Mutating an antibody Fv against an LtfC/p132/Gp6 beta-sandwich domain

The target is an LtfC/p132/Gp6 beta-sandwich domain-containing protein, possibly just one domain of it: MIEPGRYDITIYQGGTFKLDLQYKDSSSNPVNMTGYVVTAKLFSRKGDTLLATFTNTFTAQSDGKFQLSLTPAQTSAITEQGQYDVLIQEPGGDRFFLLQGNAFLDIGLSSQ

The starting Fv, with its heavy chain (HC) and light chain (LC) each numbered sequentially: VH: EVQLQQSGAELVKAGASVKLSCPASGLTYSYSANHWVKQRPEQGLEWIGRIDMFFGETKFDPKFQGKATITADTSSNTAYLQLSSLTSEDTAVYYCARRDIHGSVYWGQGTTLTVSS VL: DIQMTQSSSSFSVSLGDRVTITCKATEDISSWLAWYQQKPGSAPRLLISGASTLQTGVPSRFSGSGSGKDYTLSITSLQTEDVATYYCQQHYKLPRTFGGGTKLEIK

Backbone model:
């Protein structure tokens, strides 16, 4: 069965979240992501409530590199654990879920 | 292993409709669009359209707008192509295809549709 | 719509030949170009994606090149099993479009 990649993340409430990614093909060659659209969203555990939308920044787009981030203001507003996915859309319009996973929330005591 | 096992050959009268099926195994419905391709006898390949299996969104070549309807059943991981108001121009082999995130393309064996007067 | 033109509809070839099939797009497709092989009675088989990426299980005598609007499929040392019709396809924009095909025939 061909499925999205599975990768669980931890969000530290009140801190900056960053996840650096590189999209590679089945031969481990980087994919040129020119013309791609990346959408990544964090949902409640039941999947019915949007908790945050990640900001996508291409760090080396022709080399398939991009970063998903949340600001401290965004992570401060997240009060529950959930799940996320990363959707990519190719220039030809086809969409694929690249990643999915649990999003654990760590409430840092020092930020209180 | 990914497999697309298309429905069997059809002989249908002009003016009628037909619905062709493309059940898939080895891929989740959330990973690929299902594309439909037409090939008339001794002719080239012609893209009809596709359905995004997860979102249900369809896109068509303008030439098939109104002729073709593409639907999906996510519980059975099956895409369907319905052709209406059949004419002799619709006599062809119809292929379904799915593309995975790694760039591989999986083709069904094709369904032969013959439209009789 | 992006039109794809294969300049020859057929080639007469001999075993061992180097064969070159060309494909031209009406606009820049940024190497979103696939090459398919089709034998009678069978579904198309993907040979090359991204203009130059050889698919798993495809013999190394096949290669692809090109960029922008102009693309080439090459077969070195043609073998009997390579006798088929070859199609290019762009998947840069919708509608996806195929070239008209190039049929290889043994002399």
């Amino acid at each position: 069965m061909i499925e999205p990649g599975r990768y669980d993340i931890t969000i530290y409430q009140g801190g900056t979240f960053k996840l650096d990614l590189q999209y590679k093909d089945s031969s481990s060659n980087p994919v040129n992501m020119t013309g791609y659209v990346v959408t990544a969203k964090l949902f409640s555990r039941k999947g019915d409530t949007l908790l945050a939308t990640f900001t996508n920044t291409f760090t080396a787009q022709s080399d398939g590199k991009f970063q998903l981030s949340l600001t401290p203001a965004q992570t401060s507003a997240i009060t529950e654990q959930g799940q996320y996915d990363v959707l990519i859309q190719e220039p030809g319009g086809d969409r694929f879920f690249l990643l999915q996973g649990n999003a654990f929330l760590d409430i840092g005591l020092s930020s209180q | 292993e990914v497999q697309l096992q298309q429905s069997g050959a059809e002989l249908v009268k002009a003016g009628a409709s037909v619905k062709l099926s493309c059940p898939a195994s080895g891929l989740t419905y959330s990973y690929s669009a299902n594309h439909w391709v037409k090939q008339r006898p001794e002719q080239g390949l012609e893209w009809i359209g596709r359905i995004d299996m997860f979102f249900g969104e369809t896109k068509f070549d303008p030439k098939f707008q109104g002729k073709a309807t593409i639907t999906a059943d996510t519980s059975s991981n099956t895409a369907y192509l319905q052709l209406s108001s059949l004419t002799s121009e619709d006599t062809a082999v119809y292929y379904c295809a799915r593309r995975d995130i790694h760039g591989s393309v999986y083709w069904g064996q094709g369904t032969t549709l013959t439209v009789s007067s | 719509d992006i039109q794809m033109t294969q300049s020859s509809s057929s080639f007469s070839v001999s075993l061992g030949d180097r064969v070159t099939i060309t494909c031209k797009a009406t606009e820049d497709i940024s190497s979103w170009l696939a090459w398919y092989q089709q034998k009678p009675g069978s579904a198309p088989r993907l040979l090359i994606s991204g203009a130059s990426t050889l698919q798993t299980g495809v013999p190394s005598r096949f290669s692809g090149s090109g960029s922008g609007k102009d693309y080439t499929l090459s077969i070195t040392s043609l073998q009997t099993e390579d006798v088929a019709t070859y199609y290019c396809q762009q998947h840069y924009k919708l509608p996806r479009t195929f070239g008209g095909g190039t049929k290889l025939e043994i002399k």

All structures and effects on binding here are computed, not measured.

The first step, HC R99->F in CDR-H3, is predicted to impair binding severely. The arginine forms salt bridges with target E90 and D94, whereas the mutant yields no reliable bound structure. An uncharged ring probably cannot satisfy this acidic patch, and the starting design remains the current lead.

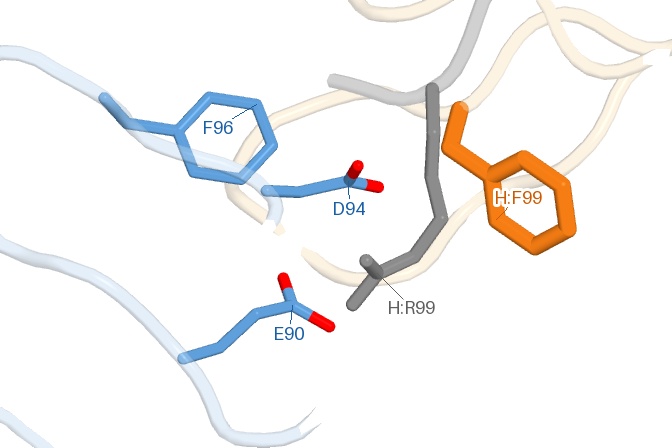
HC R99->F near target E90, D94 and F96, with the old side chain gray, the new one orange and the target blue. In every panel, a dashed line is a polar contact in that particular model; some don't hold up in repeat predictions, and the text doesn't count them.

Further along CDR-H3, HC I101->H is predicted to bind on a level with the current lead. Histidine keeps the backbone hydrogen bond to target Y23 and the contacts with F96 and L98, but gives up packing against Y23 and I88. The site seems to tolerate a more polar ring.

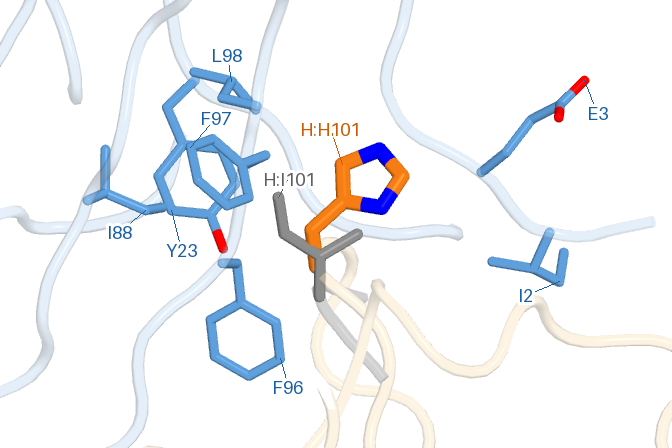
HC I101->H among target Y23, I88, F96 and L98.

The binder with HC H102->K matches the current lead in predicted affinity. Histidine rests against target S26; lysine also reaches D25 and makes a backbone hydrogen bond with S26. Meanwhile HC R99 trades its salt bridge to target D94 for contact with F96, so gains and losses may cancel.

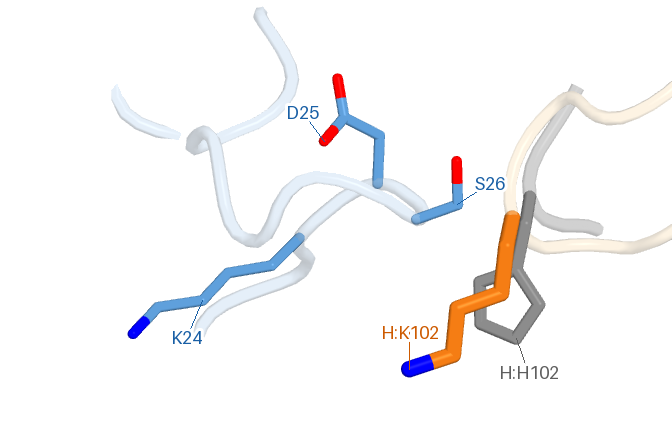
HC H102->K beside target K24, D25 and S26.

Should the binder carry HC I101->F, its affinity is expected to hold steady. Like histidine, phenylalanine keeps the bond to target Y23 and lies against F96 and L98 without reaching I88. HC R99 again loses its bridge to target D94, suggesting that this particular link is dispensable.

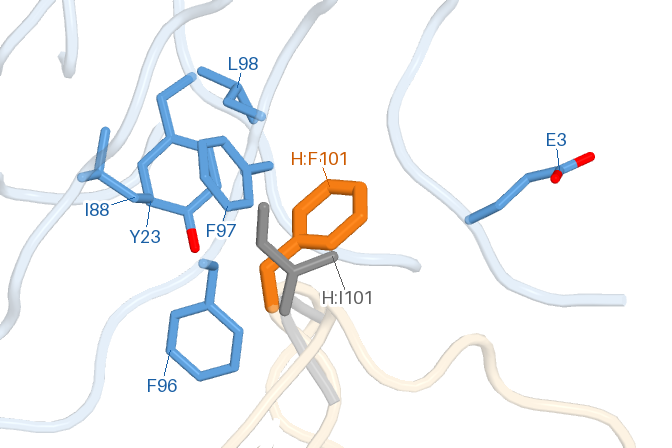
HC I101->F among target Y23, I88, F96 and L98.

Introduced together, HC I101->P, LC H91->R and LC R96->W have no appreciable effect on predicted binding. Proline retains target Y23 and F96 but loses I88 and L98. In CDR-L3, the new arginine only grazes target G92, as histidine did, and tryptophan replaces a salt bridge to D94 with simple contact. Their separate effects are unknown, and none of the mutations so far is kept.

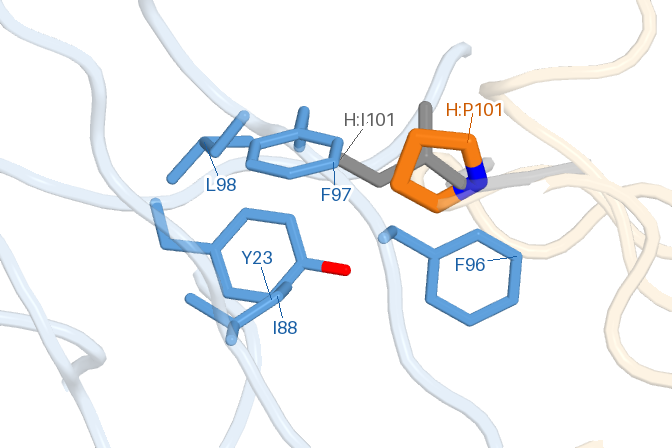
HC I101->P with target Y23, I88, F96 and L98.

The prediction for HC E57->D, in CDR-H2, places it above the current lead. Both acids form a salt bridge with target R95, but with aspartate present, nearby HC D52 also nestles against that arginine. The shorter side chain may allow a snugger fit here. This mutation is carried forward.

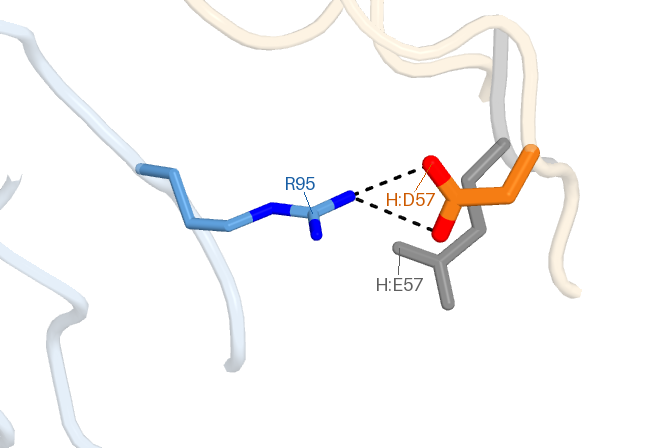
HC E57->D beside target R95.

With HC S30->R in CDR-H1, the binder is predicted to match the current lead. Serine only brushes target I2 and F96, and arginine finds no lasting partner, so little is lost or gained. The serine stays.

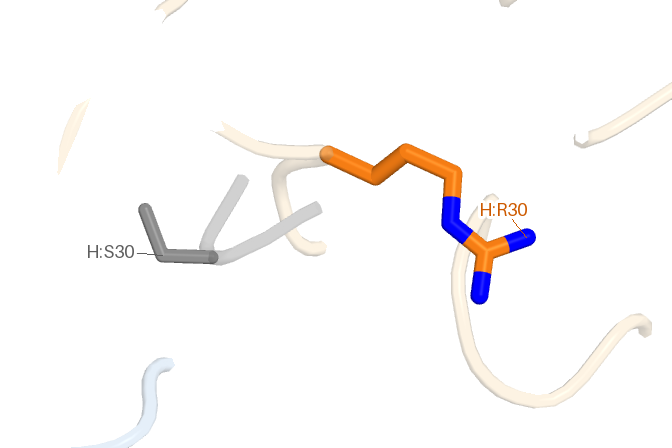
HC S30->R, with the old binder laid onto the new pose and no target residue close enough to draw.

With HC D57->P, expected affinity falls sharply. The aspartate that pairs with target R95 is gone, and no dependable complex emerges. Proline both removes the charge and constrains the backbone, and either could be responsible. The mutation is dropped.

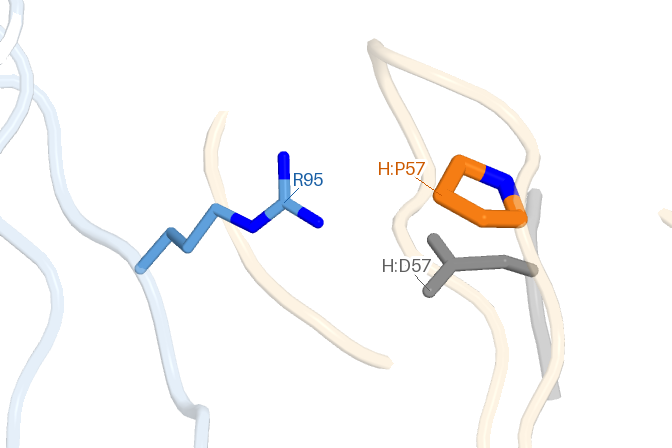
HC D57->P near target R95.

Combining HC Y31->S, HC I101->M and LC L94->F improves predicted binding. In the current lead, the CDR-H1 tyrosine merely skims target R95; serine fits against P4 and F97 and hydrogen-bonds to the F97 backbone. Methionine, long and flexible, keeps the Y23 bond and the F96 and L98 contacts while extending to target I2, E3 and P4. In CDR-L3, phenylalanine lies against target G93, where leucine hardly reached G92. Backbone bonds from HC G26 and T28 to target I2 also return. No single mutation can take the credit, and all three enter the current lead.

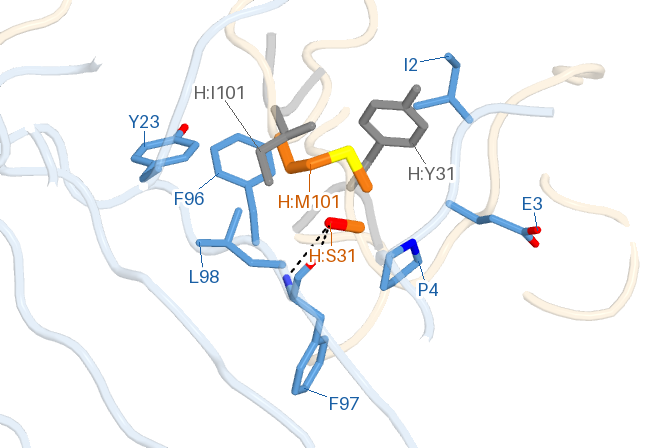
HC I101->M and HC Y31->S with target I2, E3, P4, Y23, F96, F97 and L98.

HC S31->G ranks below the current lead in predicted binding and is discarded. Glycine loses serine's contacts with target P4 and F97, including the hydrogen bond, and only grazes F96. HC A33 also leaves target D94. The small hydroxyl side chain appears useful, though glycine might also loosen the loop.

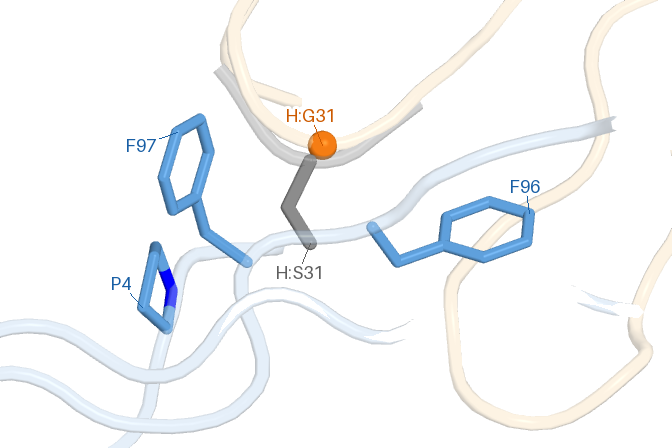
HC S31->G near target P4, F96 and F97.

The binder with HC S104->D, in CDR-H3, is computed to perform much like the current lead. Either side chain can hydrogen-bond to target S26, and the added charge finds no salt bridge. HC R99 loses touch with target F96 at no evident cost. Serine is retained.

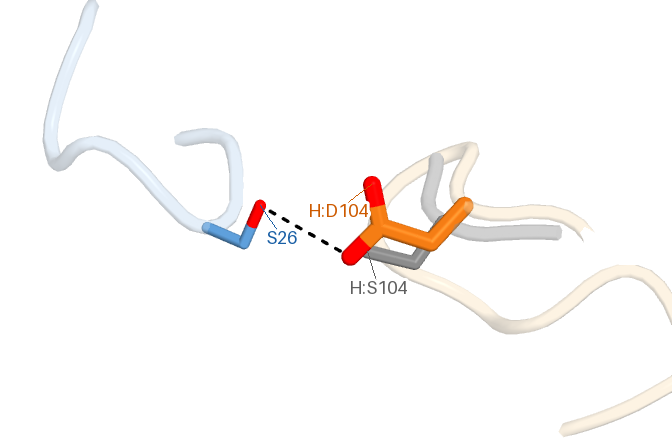
HC S104->D beside target S26.

If the binder carries HC G103->R, its affinity is predicted to rise. Glycine has no consistent contact with the target, while arginine reaches from CDR-H3 to target D25 and V31. The added surface probably helps, and a positive charge suits the acidic surroundings, although no salt bridge is seen. The mutation joins the current lead.

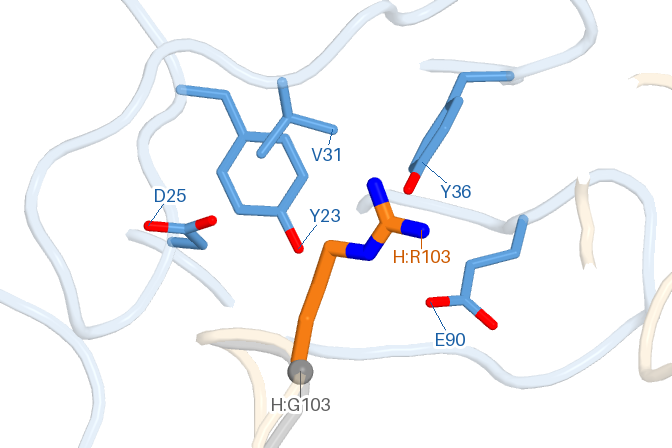
HC G103->R among target Y23, D25, V31, Y36 and E90.

The reversion HC D57->E leaves predicted binding essentially unchanged. Glutamate keeps the salt bridge to target R95, although HC D52 loses its own and HC H35 loses a hydrogen bond to target D94. These contacts do not explain why aspartate's earlier advantage fails to reappear; it may depend on the rest of the binder. Aspartate stays.

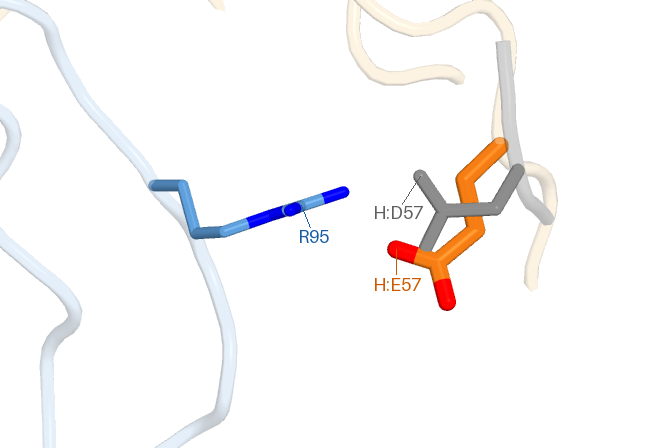
HC D57->E beside target R95.

Together, HC S30->R, HC A33->N and HC M101->V are modelled as level with the current lead. Unlike the marginal serine, arginine now meets target P4 and F97 and forms a salt bridge with D85. Asparagine, replacing a scarcely engaged CDR-H1 alanine, contacts target D94 and hydrogen-bonds to the R95 backbone. However, valine lacks methionine's reach to target I2, E3 and P4, and HC S31 shifts from target P4 and F97 toward E3. The new contacts may merely replace old ones, and the set is not kept.

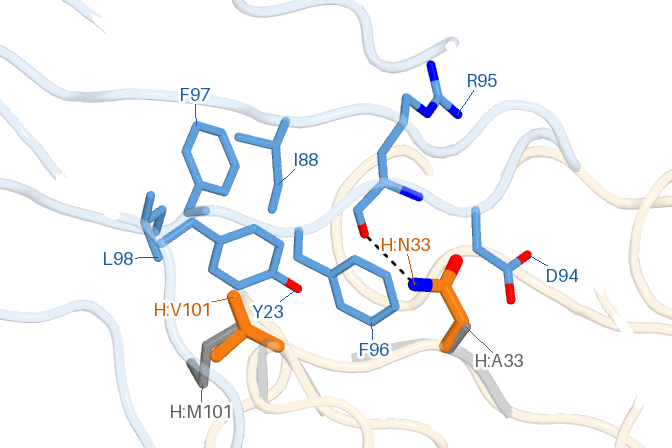
HC M101->V and HC A33->N with target Y23, I88, D94, R95, F96, F97 and L98.

The binder with HC T28->S, in CDR-H1, equals the current lead in predicted affinity. Both residues touch target E3 and make a backbone hydrogen bond with I2, which should not need threonine's methyl group. HC S31 loses packing against target F97, and HC R103 against target D25, without apparent penalty. Threonine stays.

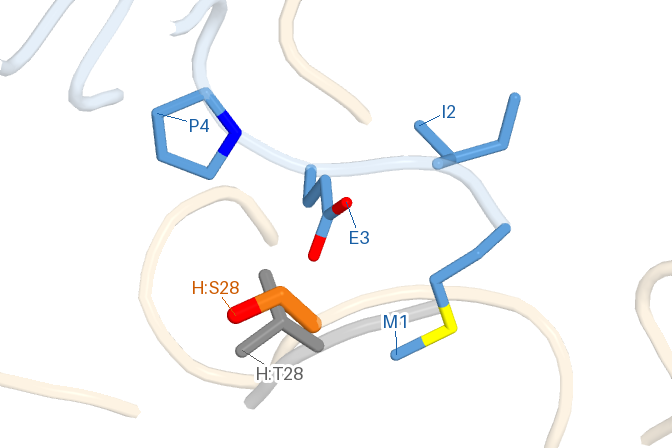
HC T28->S alongside target M1, I2, E3 and P4.

Should the binder carry HC D57->S, its affinity is expected to drop steeply. Serine still hydrogen-bonds to target R95, but the salt bridge is gone, and HC D100 loses contact with target I2. Since both acids serve here while serine and proline fare badly, negative charge is probably what matters. The mutation is dropped.

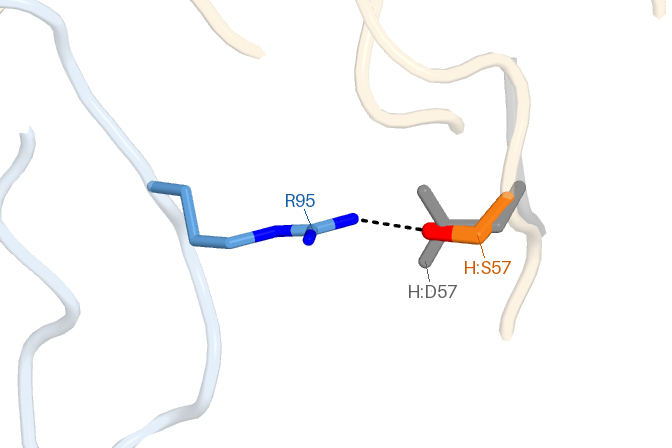
HC D57->S beside target R95.

The best design overall carries HC Y31->S, HC E57->D, HC I101->M, HC G103->R and LC L94->F. It is predicted to bind far better than the start, with a confidently modelled interface: VH: EVQLQQSGAELVKAGASVKLSCPASGLTYSSSANHWVKQRPEQGLEWIGRIDMFFGDTKFDPKFQGKATITADTSSNTAYLQLSSLTSEDTAVYYCARRDMHRSVYWGQGTTLTVSS VL: DIQMTQSSSSFSVSLGDRVTITCKATEDISSWLAWYQQKPGSAPRLLISGASTLQTGVPSRFSGSGSGKDYTLSITSLQTEDVATYYCQQHYKFPRTFGGGTKLEIK

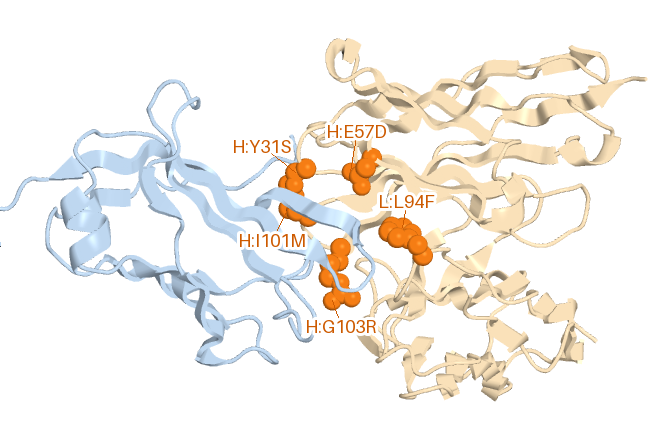
The final complex, with the target pale blue, the binder pale orange and the side chains that differ from the start as orange spheres.

Against this target, the predictions favor complementary charges: an acid at HC position 57 for target R95, and arginine at HC position 99 for target E90 and D94. They also favor a small hydrogen-bonding side chain at HC position 31, beside target P4 and F97, and a long arginine at HC position 103, reaching target D25 and V31. HC position 101 accepts varied side chains, all of which keep the backbone bond to target Y23 and contact with F96; methionine reaches furthest, though its benefit is never isolated.

The favored design also holds target I2 through the CDR-H1 backbone and uses aromatic rings for packing: HC F54 and F55 at target F97, LC W32 at target Y36 and P91, and LC F94 at target G92 and G93. The predictions argue against neutralizing HC position 57 or 99, or trimming HC position 31 to glycine, while the substitutions tried at HC positions 28, 30, 102 and 104 make little difference.